The target was small ubiquitin-related modifier (SUMO), a protein that cells attach to other proteins to regulate them. The site was a largely acidic patch of loops, bordered by strands and a short helix.

Target sequence: MSDQETKPSSHDSADKKDGEYIKLKVIGQDNSEIHFKVKMTTHLKKLKESYCQRQGVPMNSLRFLFEGQRIADNQTPKELGMEDEDVIEVYQEQTGGYVDI

Starting nanobody: QVQLQESGGGLVQAGGSLRLSCTTSGRTSNIHRVSWFRQAPGEEREFVGAIRWSSGRTYYADSVKGRFTISRDNAKNTFYLQMNSLKTEDTAVYYCAAAVAFYSGGRITFRQYWGQGTQVTVSS

A model of the two together, with the target as the first chain:
Amino acid sequence: MSDQETKPSSHDSADKKDGEYIKLKVIGQDNSEIHFKVKMTTHLKKLKESYCQRQGVPMNSLRFLFEGQRIADNQTPKELGMEDEDVIEVYQEQTGGYVDI
Amino acid sequence: QVQLQESGGGLVQAGGSLRLSCTTSGRTSNIHRVSWFRQAPGEEREFVGAIRWSSGRTYYADSVKGRFTISRDNAKNTFYLQMNSLKTEDTAVYYCAAAVAFYSGGRITFRQYWGQGTQVTVSS
């Protein structure tokens, strides 16, 4: 059956599949909640940049966590197993070891 | 609050199979994800795979995809990592970790709890 993986024929119309969007809820330390629609295959650097721009802070001043793990710039929602309505927590970058990463 | 204990590690020949267990105890009701990581000597800890509690959906690093399978047994509060077609480069200490949700004032936060690890050694 593995050699049958010539399907899906809609794979070539990848606009739809690769263009699949999910909504991610980004929650700041002030309990604000900002929603982003992101493609499953897009690097999350774009979300980080958009959030930082909206907050008026440099990229390196914040860290973004998904279920306790730091999100790297080159990671995608697909690679992290993210689903619609998942939460991203945002924290100030720390110089000490007070926040576990 | 949440304790994790790995077991099932050992010595196995390349091409062989091994099943690791991760038993959870304590306040397990808010576990959202259980993950497996591994760390070889002198290297950074690397993600192996995870299972989402709500959906049961599993995800794997490319290096183990197709060879490793994660499952759970809710009756025993136990998660498994079935490792097939093992290679010498799979040699590492394997850790399970649980992402636990905390709710306060309508805000959700997550903390990650770790087991102590179990050694897997794959000989040629």

All structures here were predicted, and every verdict on binding came from scoring those models rather than from measurement. Numbering is sequential along each chain, not by an antibody scheme.

At the start, the binder's Arg33, Arg52 and Arg57 formed salt bridges with an acidic cluster on the target: Glu67, Glu83 and Asp86. CDR3 reached across to target Asn31, Gln69 and Glu89. Each trial edited the best design so far, which we'll call the incumbent.

## Trial 1

R107G+F110N, both in CDR3, was inferior by the score. Binder Arg107 had rested against target Asn31, while Phe110 had lain on target Glu67 and made a backbone hydrogen bond to Glu89. The variant could not be placed reliably, perhaps because both edits removed contact surface.

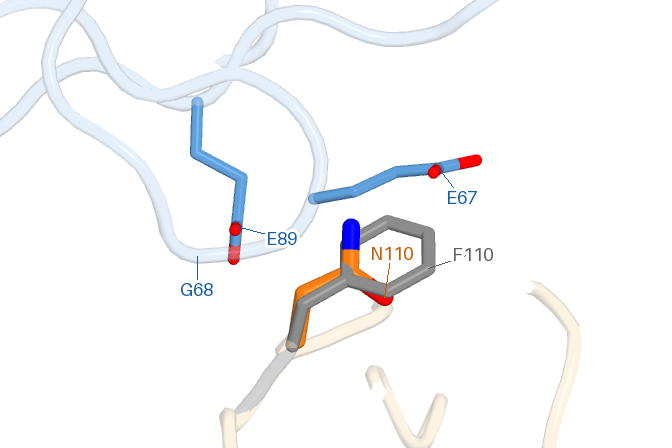
F110N overlaid on the earlier pose near target Glu67, Gly68 and Glu89, with the old side chain gray, the new one orange and target residues blue. These views use one predicted model apiece and draw its polar contacts as dashes; the text goes by what most predictions agree on, which may be fewer bonds.

## Trial 2

Y59T+A99Y was computed to be unfavorable. In CDR2, Tyr59 had hydrogen-bonded to target Glu83 and the Gly81 backbone; in CDR3, Ala99 had sat against target Glu67. No dependable pose emerged. Threonine may have been too short, or the new tyrosine too bulky.

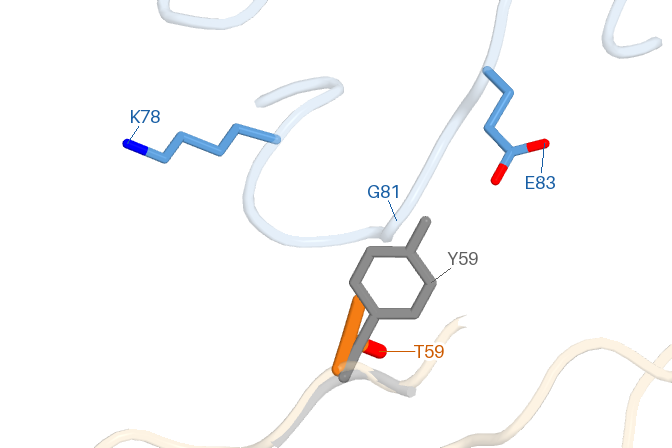
Y59T overlaid on the earlier pose near target Lys78, Gly81 and Glu83.

## Trial 3

The score put R52N+A99Y below the incumbent. Asparagine removed the CDR2 charge that had paired with target Glu67 and Asp86, and the pose was again uncertain. Because A99Y recurred, we can't blame that lost charge alone.

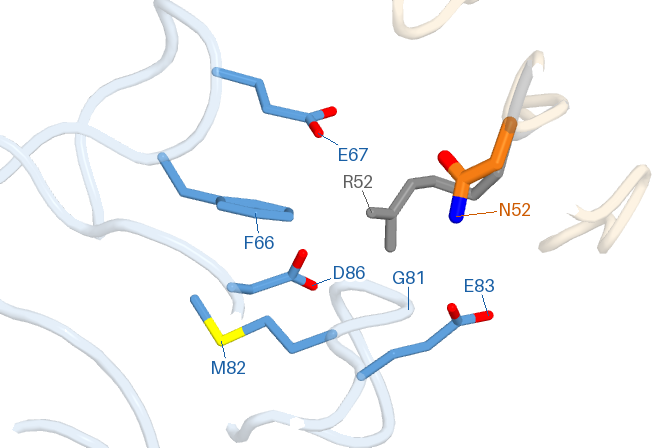
R52N overlaid on the earlier pose near target Glu67, Gly81, Glu83 and Asp86.

## Trial 4

On its own, F110L was inferior by the score. Leucine kept the position hydrophobic, yet gave no trustworthy pose. That suggested the flat ring mattered, either for covering target Glu67 or for positioning the binder's backbone beside Glu89.

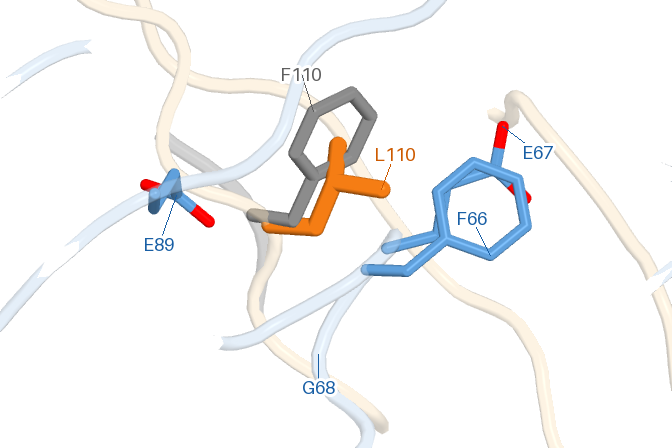
F110L overlaid on the earlier pose near target Phe66, Glu67 and Glu89.

## Trial 5

H32K+G56N was computed to be favorable and became the incumbent. In CDR1, residue 32 only grazed target Glu67 before and after, and in CDR2, residue 56 had no consistent partner either way. The contacts did not explain this gain.

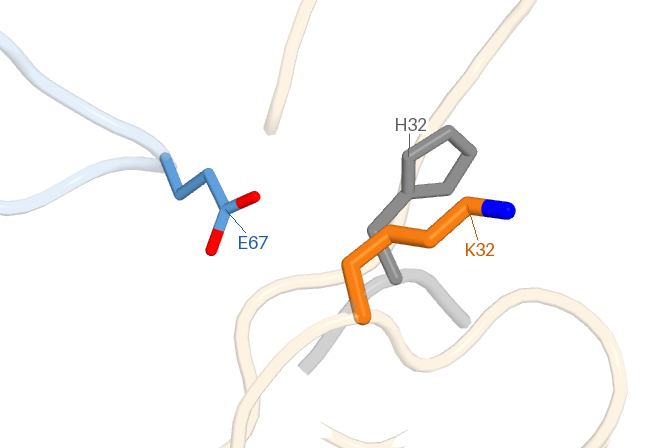
H32K beside target Glu67.

## Trial 6

T109S+Q112R, in CDR3, was superior by the score, and both edits were carried forward. Binder Gln112 had leaned on target Gly68. Arg112 instead lay against Glu67 and Gln69, holding Glu67 through both a salt bridge and a hydrogen bond between backbones. Ser109 merely brushed target Glu89 and Tyr91, so the arginine seemed the likelier contributor, though it was not tested alone.

The binder also shifted. Its framework Phe47 met target Leu80 and Gly81, and its Asp62 paired with target Lys78, while losses included the bridge from binder Arg52 to Glu67.

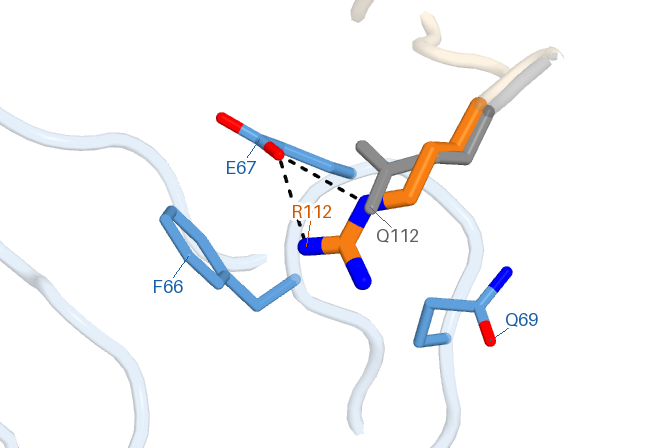
Q112R near target Phe66, Glu67 and Gln69, with the old binder overlaid on the new pose.

## Trial 7

R57H, in CDR2, was computed to be favorable and was kept. A salt bridge to target Glu83 became a hydrogen bond. Why might giving up a charge help? Binder Arg52 also paired with Glu83 in the resulting design, so a compact polar neighbor may have fitted better than a second arginine.

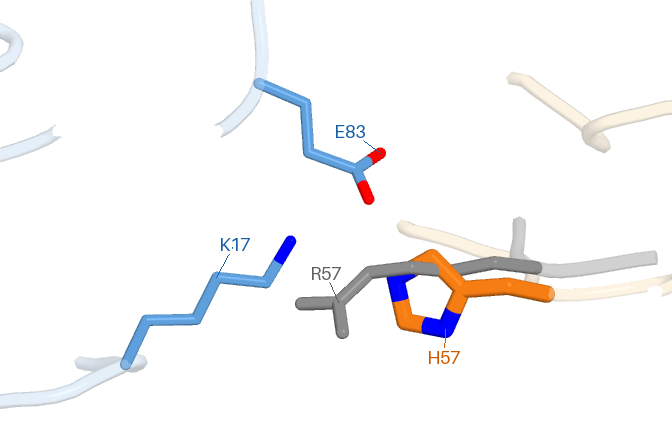
R57H near target Lys17 and Glu83.

## Trial 8

By the score, H57M+R112Y was far inferior. Methionine could not replace histidine's hydrogen bond to target Glu83, nor tyrosine the salt bridge to Glu67. Either loss might explain why no reliable pose was found.

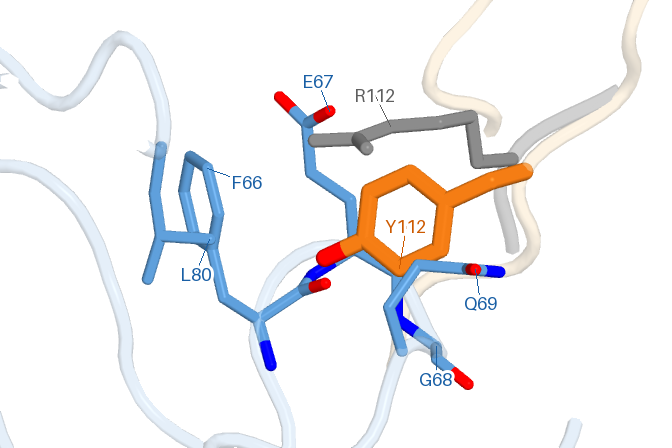
R112Y overlaid on the earlier pose near target Glu67, Gly68 and Gln69.

## Trial 9

G106W+R112N was computed to be strongly unfavorable. In CDR3, Trp106 traded glycine's backbone hydrogen bond to target Asn31 for packing. Asn112 lost arginine's hold on target Glu67 and only skimmed Gly68, Gln69 and the target's tail. The binder moved, and although its Arg52 regained Glu67, its Arg33 lost Asp86 and its His57 lost the bond to Glu83.

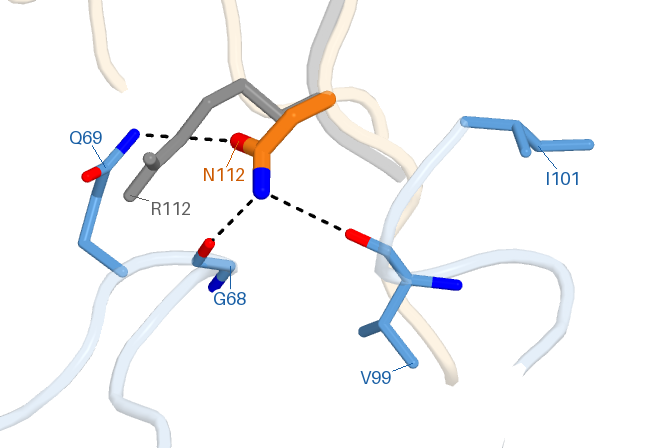
R112N near target Gly68, Gln69, Val99 and Ile101, with the old binder overlaid on the new pose.

## Trial 10

R111I+R112L proved inferior by the score. Binder residue 111 went from marginal contact to nothing steady. Leu112 rested on target Gly68 and Gln69 but had no charge to offer Glu67. The pose shifted, again breaking the bridge from binder Arg33 to target Asp86.

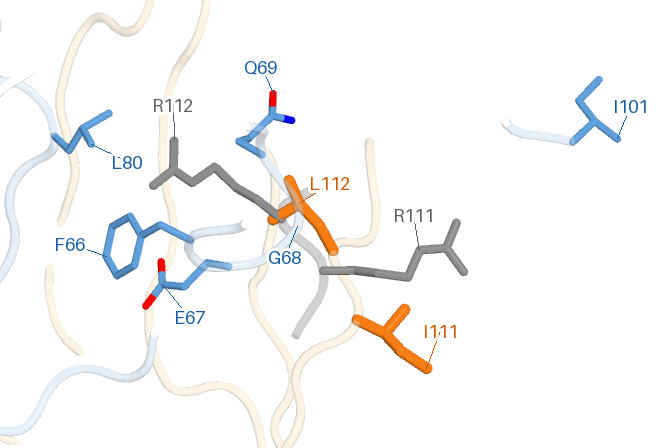
R111I+R112L near target Glu67, Gly68 and Gln69.

## Trial 11

K32H+R52K was superior by the score and took over as incumbent. The restored His32 lightly touched target Asp86. Lys52 kept the salt bridge to target Glu83 but not the one to Asp86, and binder Phe110 lost a backbone hydrogen bond to target Gly68. These changes, mostly losses, left the improvement unexplained.

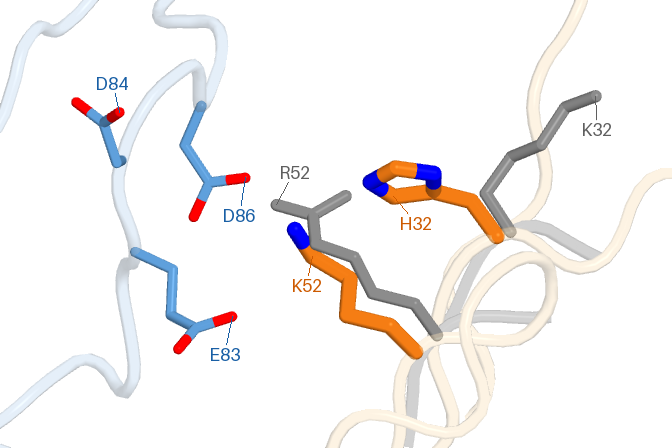
K32H+R52K near target Glu83, Asp84 and Asp86.

## Trial 12

H57K+R112L was computed to be very unfavorable. Lys57 formed a salt bridge with target Glu83, but Leu112 let go of Glu67 and lay only against Gly68. As the binder shifted, its Phe47 and Tyr59 lost interactions with target Gly81. A new charge pair in CDR2 apparently could not replace the one lost in CDR3.

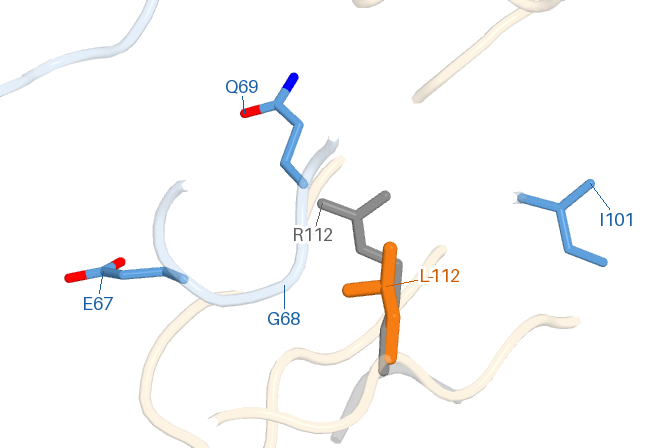
R112L near target Glu67, Gly68 and Gln69, with the old binder overlaid on the new pose.

## Trial 13

K52R+R112L came out far inferior by the score. Arg52 recovered target Asp86, while Leu112 exchanged the bonds to Glu67 for packing against Gly68 and Gln69. Since earlier incumbents had carried Arg52, leucine was the stronger suspect.

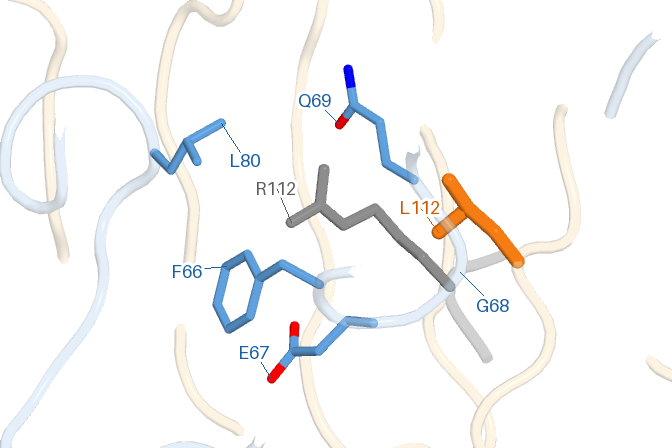
R112L near target Phe66, Glu67, Gly68 and Gln69.

## Trial 14

I108Y+S109H, in CDR3, was about level by the score, so the incumbent stayed. Tyr108 lost a faint contact with target Ile27, while His109 hydrogen-bonded to target Glu89 and Tyr91, and binder Arg107 gained a salt bridge to Glu89. Perhaps these new polar bonds only repaid the cost of displacing water.

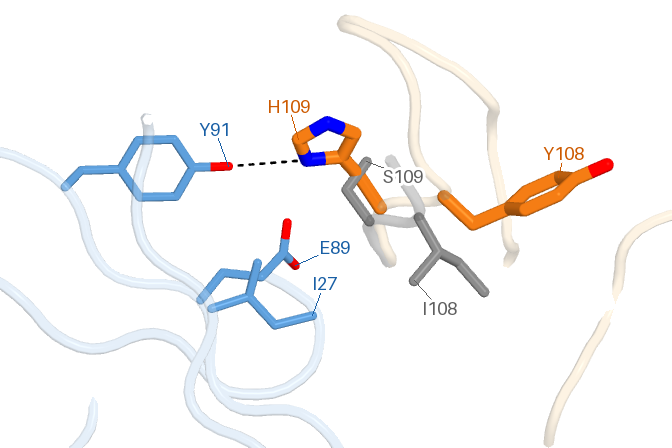
I108Y+S109H near target Ile27, Glu89 and Tyr91.

## Trial 15

R33K+Y59E was computed to be highly unfavorable. In CDR1, Arg33 had lain against target Phe66 and bridged Glu67 and Asp86, a span that lysine might not manage. Glu59 put a negative charge where tyrosine had covered target Gly81 and the acidic Glu83. Without a credible pose, both explanations remained tentative.

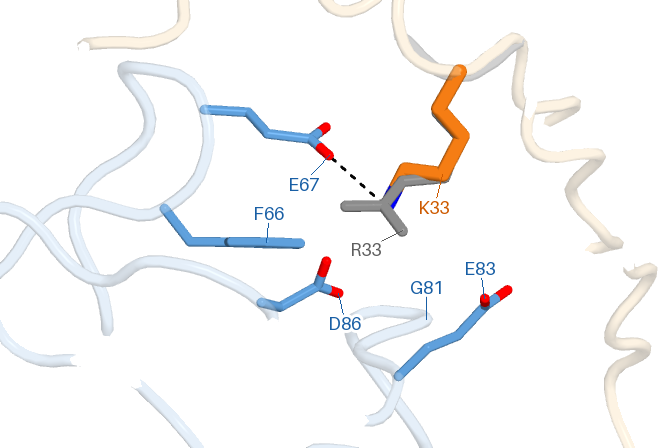
R33K near target Phe66, Glu67 and Asp86.

## Trial 16

H32K+R107E was far inferior by the score. Binder Arg107 had stretched along target Ile27 and Asn31, donating a hydrogen bond to the Gly28 backbone; the variant had no convincing placement. Lys32 had been tolerated earlier, which pointed toward the shorter, negatively charged glutamate.

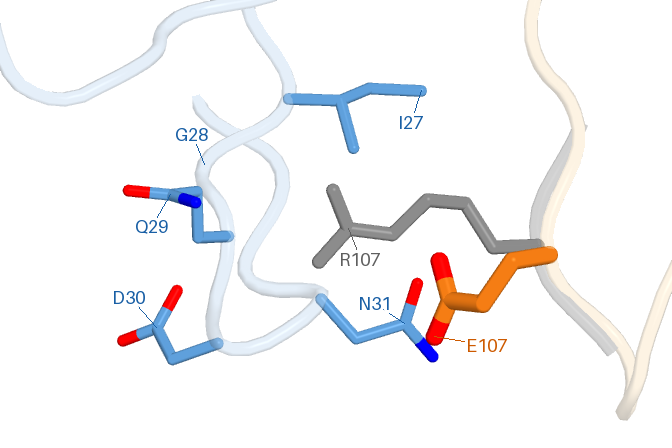
R107E overlaid on the earlier pose near target Ile27, Gly28, Asp30 and Asn31.

## The final design

The best design came from trial 11. It carried R52K+G56N+R57H+T109S+Q112R and was far superior to the start by the score, with a confidently predicted interface.

Final sequence: QVQLQESGGGLVQAGGSLRLSCTTSGRTSNIHRVSWFRQAPGEEREFVGAIKWSSNHTYYADSVKGRFTISRDNAKNTFYLQMNSLKTEDTAVYYCAAAVAFYSGGRISFRRYWGQGTQVTVSS

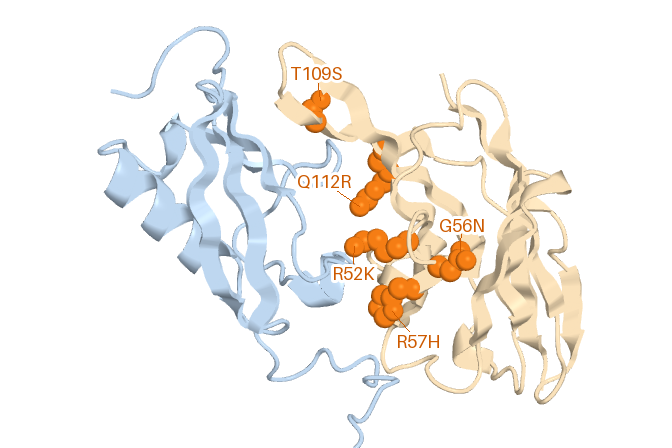
The final complex, with the target pale blue, the binder pale orange and side chains that differ from the start as orange spheres.

So what did this target want? The predictions favored well-placed positive charge: binder Arg112 on target Glu67, Arg33 between Glu67 and Asp86, and Lys52 on Glu83, with histidine preferred to arginine at binder position 57. They also favored aromatic rings against the target's loops, with binder Phe47 and Tyr59 at Gly81 and Phe110 over Glu67 and Val87. Binder Ala99 stayed small beside Glu67, and the long Arg107 reached target Ile27 and Asn31.

The predictions disfavored leucine at binder position 110, and every variant that replaced Arg112, put tyrosine at 99, or introduced glutamate at 59 or 107. Of those warnings, only the first came from an edit tested alone.